The target was ribonuclease P protein component 2 from a Candidatus Aenigmatarchaeota archaeon, a subunit of the enzyme that trims the 5′ ends of precursor tRNAs.

Target sequence: MRLKILLPSLRERKRYILFKIISEEPINYTSFKELVNSTILKFYGELTFGKFGFKFLDERWNEKEQIGVVKCNHKFVPNIILAFGLLQRIGDSRINVKILKVSGTIKSLLKNLRIKDKKLSDLR

Starting binder, a nanobody (VHH): EVQLVESGGGLVQPGRSLTLSCAASGFTVSNKVMTWYRQAPGKQRELVAFIGDLNTNVADSVKGRFTISRDNAKNSIYLQMNSLRPEDTALYYCAAILGDEGDDDEVHTYWGQGTQVTVSS

Computed backbone of the complex, before any changes:
Amino acid sequence: MRLKILLPSLRERKRYILFKIISEEPINYTSFKELVNSTILKFYGELTFGKFGFKFLDERWNEKEQIGVVKCNHKFVPNIILAFGLLQRIGDSRINVKILKVSGTIKSLLKNLRIKDKKLSDLR
Amino acid sequence: EVQLVESGGGLVQPGRSLTLSCAASGFTVSNKVMTWYRQAPGKQRELVAFIGDLNTNVADSVKGRFTISRDNAKNSIYLQMNSLRPEDTALYYCAAILGDEGDDDEVHTYWGQGTQVTVSS
């Protein structure tokens, strides 16, 4: 029997983080995900990581642009940004992860992606 | 205005200890993600330690020697550096990653000016 639902201010809110991998050569998405997950786990520990609600949105990965989306609990957005900032190499390749936007909705998040797609088509 | 002011750097002999302080203004440090970074001449800036709401950690290169802590009453974080080595010589920076809690999609990193630590015989 549920006694009471949580108040709105206590509800878990989600945020979406749009990121771009900056590197000389395209980075394999599966390898990147493994590096991110291992970095977060090593740096924050299993208990803290379990609170992040962290997930890659694989359907939003753009291999050509090296742009992806993750989601997490809004409280832990700074922790995820820090973790991405820790990534300096994958294998022998030097990388930098740039945070492009943080948003509560996918619609708002992807406005910048459409702008970049339009920029590519403008080269024609 | 968000400001971070580091202090406590200096010249020390190997094996000695230093405590760095970072005084914050314009926000309260409690439960915030705050970090210490360092940069040696000719090298990339590297993370040294972080403190968040739930836990702390330090880089592998300083594990067991450095400890990060927070004092909410003084609105400050600290880096306790023990068993200092010449390779710890660097400019040390405090940083805070801040964003609005509810609605804002803006998250900003604020940096201090840095404090020099030199470990030399």

The site on the target included a helical surface formed by Phe43, Tyr44, Thr48, Val77, Pro78, Asn79, Ile81, Leu82 and Leu86, along with the charged Lys42 and Lys51. It extended to the strand residues Arg15, Val102 and Ser103 and the loop residues Phe76 and Gly104. Numbering runs sequentially along each chain and follows no antibody scheme.

All structures and binding effects described here were computed predictions, and none was measured.

## Variant 1: position 50

One would expect the variant with tryptophan in place of Phe50 to bind far more weakly than the starting design, the initial running best. In CDR2, the phenylalanine had rested against the target's Phe43, Tyr44 and Leu82. With tryptophan, the binder could not be placed reliably, perhaps because the larger ring system did not fit among them. Phe50 stayed.

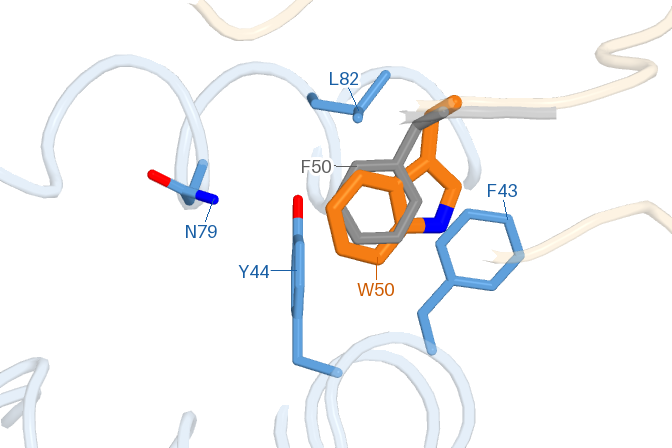
Tryptophan (new, orange) in place of Phe50 (old, gray), with target residues Phe43, Tyr44, Asn79 and Leu82 in blue. Only one of the repeated predictions is pictured each time, with dashes for its possible hydrogen bonds; only those that persist from model to model count as bonds in the text.

## Variant 2: position 50

The model suggested that methionine in place of Phe50 left affinity about where it was. Methionine reached the same target residues, Phe43, Tyr44 and Leu82, so a flexible hydrophobic chain apparently could stand in for the ring. Elsewhere, the binder's Asp60 lost its salt bridge to target Lys42. The running best was unchanged.

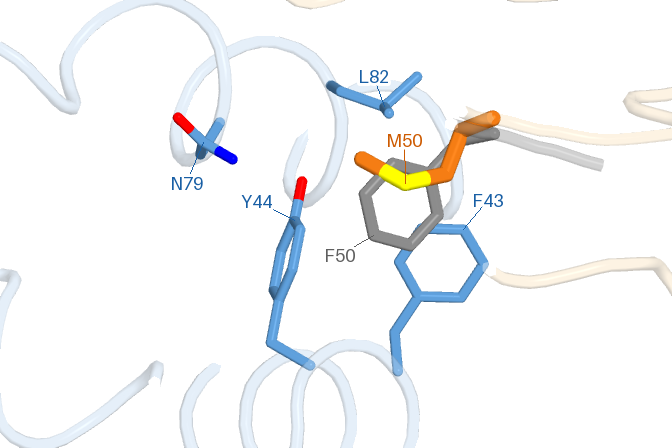
Methionine in place of Phe50, with target Phe43, Tyr44, Asn79 and Leu82.

## Variant 3: position 33

Next to the running best, the variant with leucine in place of Val33 was predicted to bind better. This CDR1 side chain kept valine's contacts with target Pro78 and Asn79 and also reached Leu82, its extra carbon probably filling hydrophobic space. In the binder's CDR2, Asn55 gained a hydrogen bond to the backbone of target Phe43, while Asn57 stopped packing against that residue. Leu33 was carried forward.

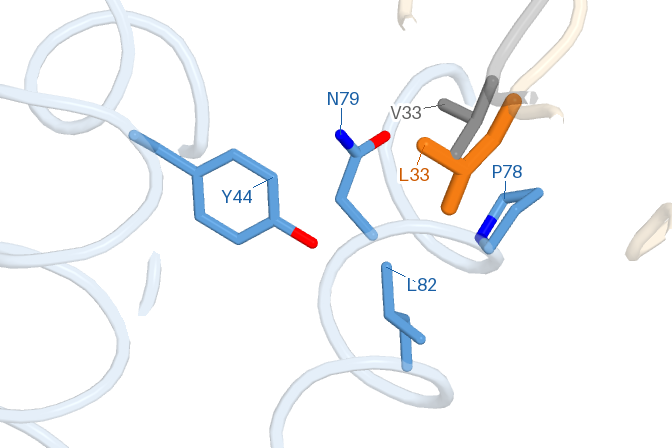
Leucine in place of Val33, with target Tyr44, Pro78, Asn79 and Leu82.

## Variant 4: position 33

With lysine in place of Leu33, one would expect far weaker binding than from the running best. Leucine had covered target Pro78, Asn79 and Leu82, whereas lysine gave no dependable model of the complex. The likely cost was stripping water from a charged group on a mostly nonpolar patch. Leu33 was retained.

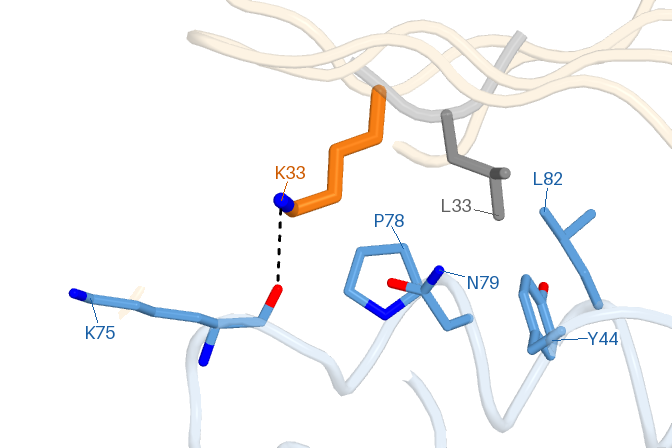
Lysine in place of Leu33, with target Tyr44, Lys75, Pro78, Asn79 and Leu82.

## Variant 5: position 105

The model suggested that proline in place of Asp105 left affinity higher than before. The CDR3 aspartate had only grazed target Val102 and Ser103; proline settled against both and against Arg15. The binder's Asp103 gained a main-chain hydrogen bond with the backbone of target Gly104, and its Asp104 gained hydrogen bonds to target Ser103 and Ser108, although its Asn55 lost the bond to target Phe43. Proline restricts the backbone and may have held the loop in a shape suited to the target strand. Pro105 joined Leu33 in the running best.

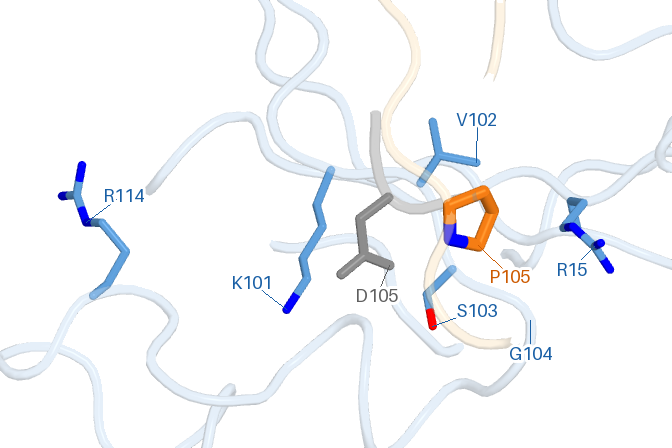
Proline in place of Asp105, with target Arg15, Lys101, Val102, Ser103, Gly104 and Arg114.

## Variant 6: position 33

Next to the running best, the variant with arginine in place of Leu33 bound far worse in the prediction. No trustworthy arrangement of the complex emerged, so new contacts could not be read. A long, charged side chain presumably suited the surface at target Pro78 and Leu82 much less well than leucine had. The replacement was dropped.

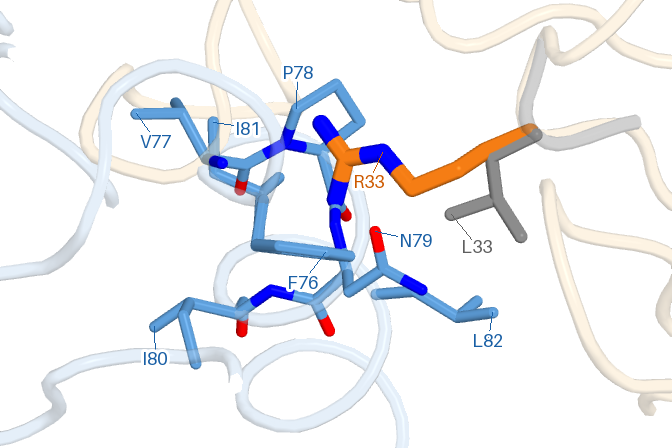
Arginine in place of Leu33, laid onto the earlier design's pose, with target Phe76 through Leu82.

## Variant 7: position 55

One would expect the variant with serine in place of Asn55 to bind about as tightly as the running best. The CDR2 asparagine had lain against target Tyr44 and hydrogen-bonded to its backbone, while the shorter serine only brushed Tyr44 and Thr48. That bond seemed to add little, possibly because water could substitute for it. Asn55 stayed.

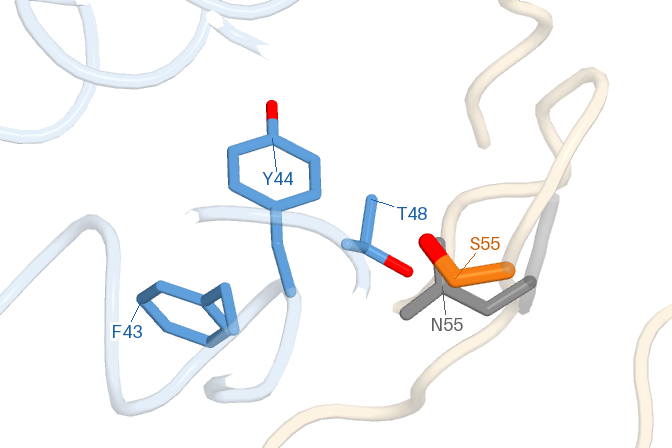
Serine in place of Asn55, with target Phe43, Tyr44 and Thr48.

## Variant 8: position 54

The model suggested that lysine in place of Leu54 lowered affinity. The CDR2 leucine had packed against target Thr48, Lys51 and Phe76. Lysine instead brought a positive charge close to Lys51, probably trading packing for repulsion. The binder's Asn55 also lost its bond to the target Tyr44 backbone, and a new salt bridge from binder Glu101 to target Arg13 did not make up the difference. Leu54 was kept.

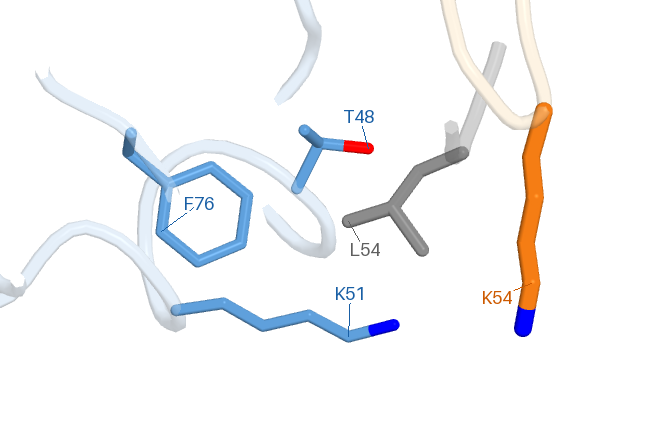
Lysine in place of Leu54, with target Thr48, Lys51 and Phe76.

## Variant 9: position 102

Next to the running best, the variant with alanine in place of Gly102 was predicted to bind about equally well. In CDR3, the glycine had made only glancing contact with target Arg15, and alanine formed a hydrogen bond to it through the binder's backbone. The added bond brought no evident benefit, and Gly102 remained.

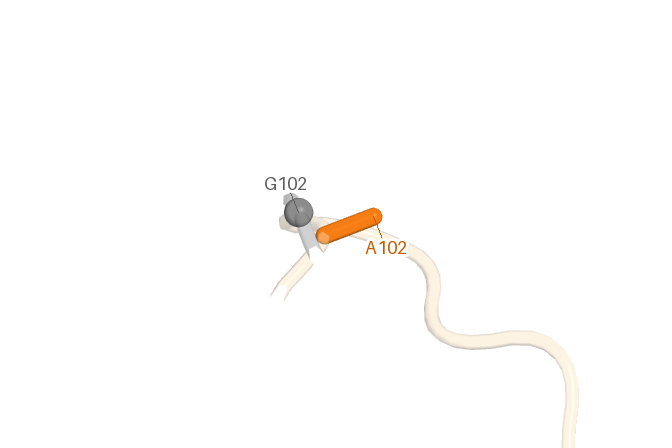
Alanine in place of Gly102, with no target residue near enough to be drawn.

## Variant 10: position 99

One would expect the variant with leucine in place of Gly99 to bind more tightly than the running best. Glycine had made no lasting contact from this CDR3 position, whereas leucine lay against target Val77 and Pro78. Covering more nonpolar surface likely outweighed the loss of packing between binder Pro105 and target Ser103. Leu99 was carried forward with Leu33 and Pro105.

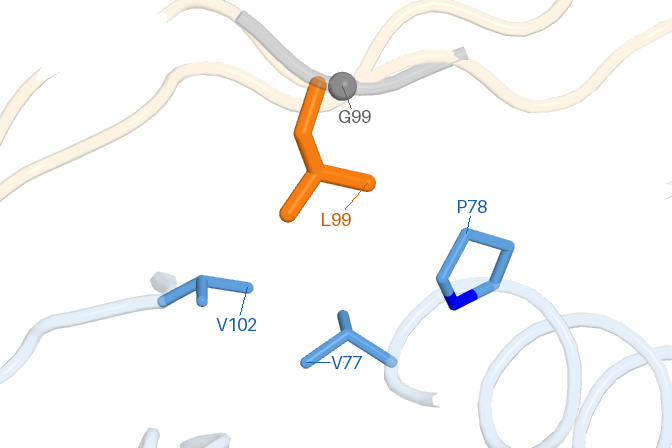
Leucine in place of Gly99, with target Val77, Pro78 and Val102.

## Variant 11: position 97

The model suggested that tyrosine in place of Ile97 left affinity far lower than before. The CDR3 isoleucine had fitted against target Pro78, Ile81 and Leu82, and tyrosine kept only Leu82. A long, flat ring with a polar tip apparently could not follow the surface as the compact, branched chain had. Ile97 stayed.

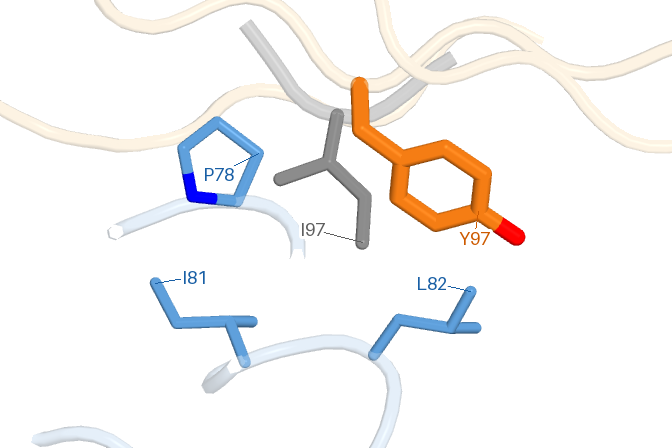
Tyrosine in place of Ile97, with target Pro78, Ile81 and Leu82.

## Variant 12: position 53

Against the running best, the variant with tryptophan in place of Asp53 was computed to bind worse. The CDR2 aspartate had no persistent partner, and tryptophan reached target Lys75. Binder Glu101 also gained a salt bridge to target Arg15. However, binder Leu99 came off target Pro78, and the hydrogen bonds from binder Asp103 and Asp104 to target Gly104 and Ser103 disappeared. The bulky ring may have shifted how CDR3 sat. Asp53 was retained.

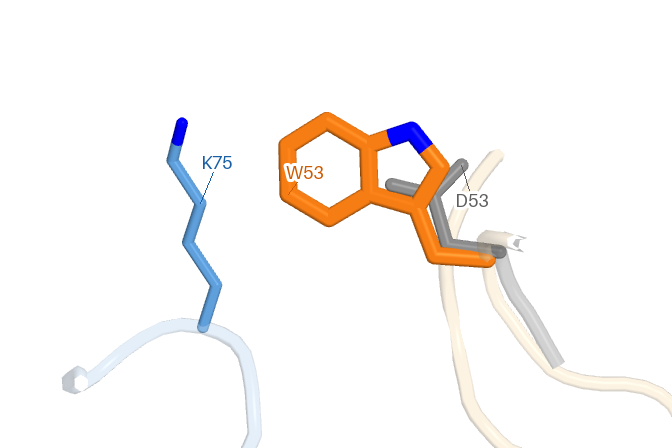
Tryptophan in place of Asp53, with target Lys75.

## Variant 13: position 105

With phenylalanine in place of Pro105, one would expect much weaker binding than from the running best. The ring touched target Ser103 as well as proline's partner, Val102. Yet binder Asp103 and Asp104 lost their hydrogen bonds to target Gly104 and Ser103, and binder Leu99 moved from target Pro78 to Val102. Loop shape seemed to matter more here than added side-chain contact. Pro105 was kept.

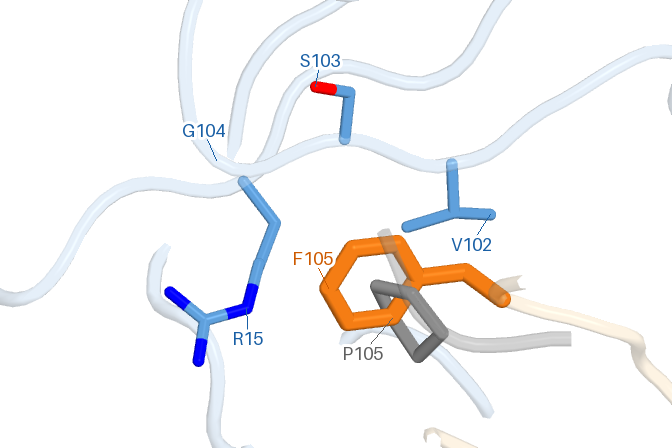
Phenylalanine in place of Pro105, with target Arg15, Val102, Ser103 and Gly104.

## Variant 14: position 109

Isoleucine in place of Thr109 left modelled affinity about where it was. Neither side chain engaged the target consistently from this CDR3 position. As in variant 12, binder Glu101 gained a salt bridge to target Arg15, while binder Leu99, Asp103 and Asp104 lost their respective contacts with target Pro78, Gly104 and Ser103. These changes carried no clear penalty here, so they could not alone explain the results of variants 12 and 13. Thr109 stayed.

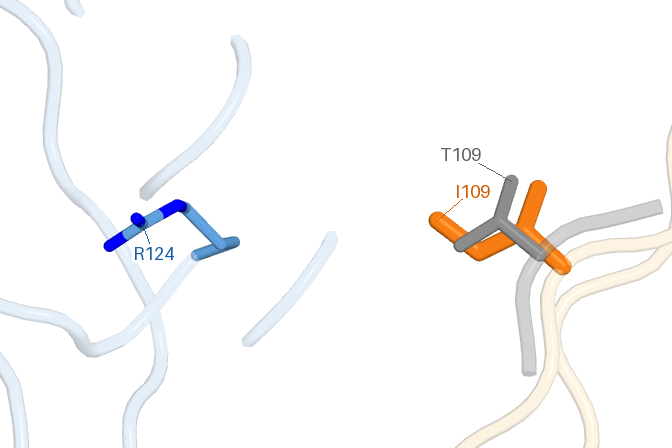
Isoleucine in place of Thr109, with target Arg124.

## Variant 15: position 33

Next to the running best, the variant with phenylalanine in place of Leu33 was predicted to bind far worse. Like leucine, it contacted target Pro78, Asn79 and Leu82. But binder Leu54 lost its packing against target Thr48 and Lys51, and binder Asn55 lost its bond to the target Tyr44 backbone. The larger ring may have pushed CDR2 away from the target. Leu33 remained.

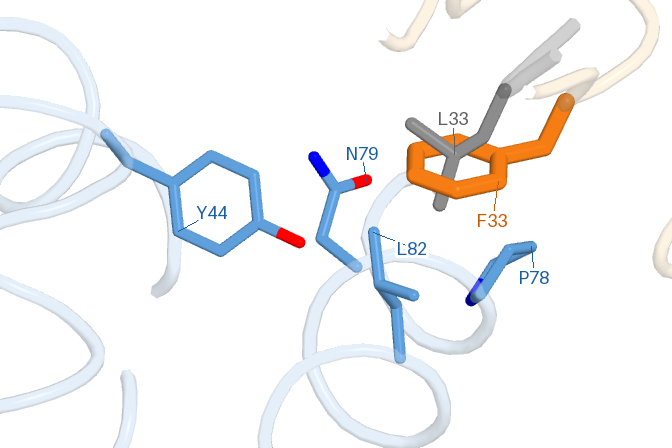
Phenylalanine in place of Leu33, with target Tyr44, Pro78, Asn79 and Leu82.

## Variant 16: position 33

One would expect the variant with aspartate in place of Leu33 to bind far more weakly than the running best. Where leucine had sat against target Pro78, Asn79 and Leu82, aspartate left the binder's placement uncertain. Together with lysine and arginine, this suggested that the patch tolerated neither sign of charge. The replacement was not kept.

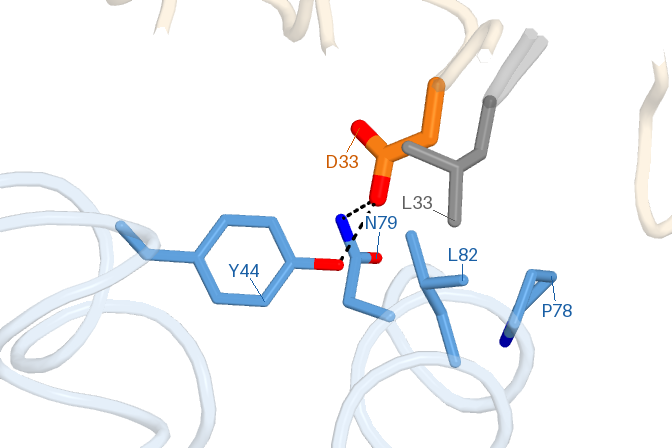
Aspartate in place of Leu33, with target Tyr44, Pro78, Asn79 and Leu82.

## Variant 17: position 105

The model suggested that tyrosine in place of Pro105 left affinity lower than before. Tyrosine added target Arg15 and Ser103 to proline's contact with Val102, but binder Asp103 and Asp104 again lost their bonds to target Gly104 and Ser103. Removing proline's restraint was again a plausible cause, though the contacts did not establish why the drop was smaller than with phenylalanine. Pro105 stayed.

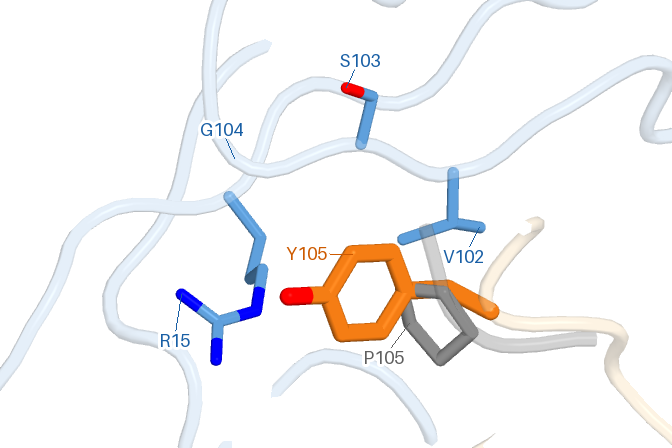
Tyrosine in place of Pro105, with target Arg15, Val102, Ser103 and Gly104.

## The overall best

Variant 10 was the best design, with leucine in place of Val33, leucine in place of Gly99 and proline in place of Asp105. It was predicted to bind far better than the start, and confidence in its modelled interface was moderate.

Final sequence: EVQLVESGGGLVQPGRSLTLSCAASGFTVSNKLMTWYRQAPGKQRELVAFIGDLNTNVADSVKGRFTISRDNAKNSIYLQMNSLRPEDTALYYCAAILLDEGDDPEVHTYWGQGTQVTVSS

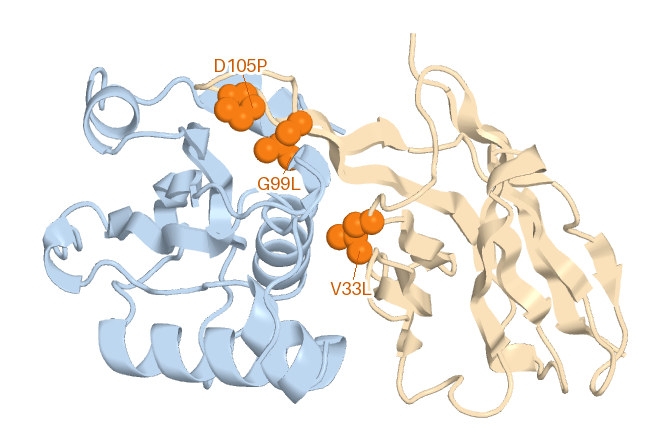
The whole final complex, with the target in pale blue, the binder in pale orange and the side chains that differ from the start as orange spheres.

## What this target wants from a binder

The predictions favored medium-sized aliphatic side chains over the target's Val77, Pro78, Ile81 and Leu82, supplied by the binder's Leu33, Ile97 and Leu99 with support from its Thr35 and Val107. Binder Leu47 and Phe50 covered the area around target Phe43, with methionine a comparable choice at position 50, and binder Leu54 suited target Thr48, Lys51 and Phe76. Beside target Val102, they favored proline at binder position 105, probably for the shape it gave CDR3. The small changes tried at binder positions 55, 102 and 109 made little difference.

On the binder, the predictions disfavored either charge at position 33, a positive charge at 54 next to target Lys51, and larger, aromatic replacements at 33, 50, 53, 97 and 105. Extra contacts alone did not ensure better predicted binding: the gains came with modest nonpolar side chains that appeared to fit the space available.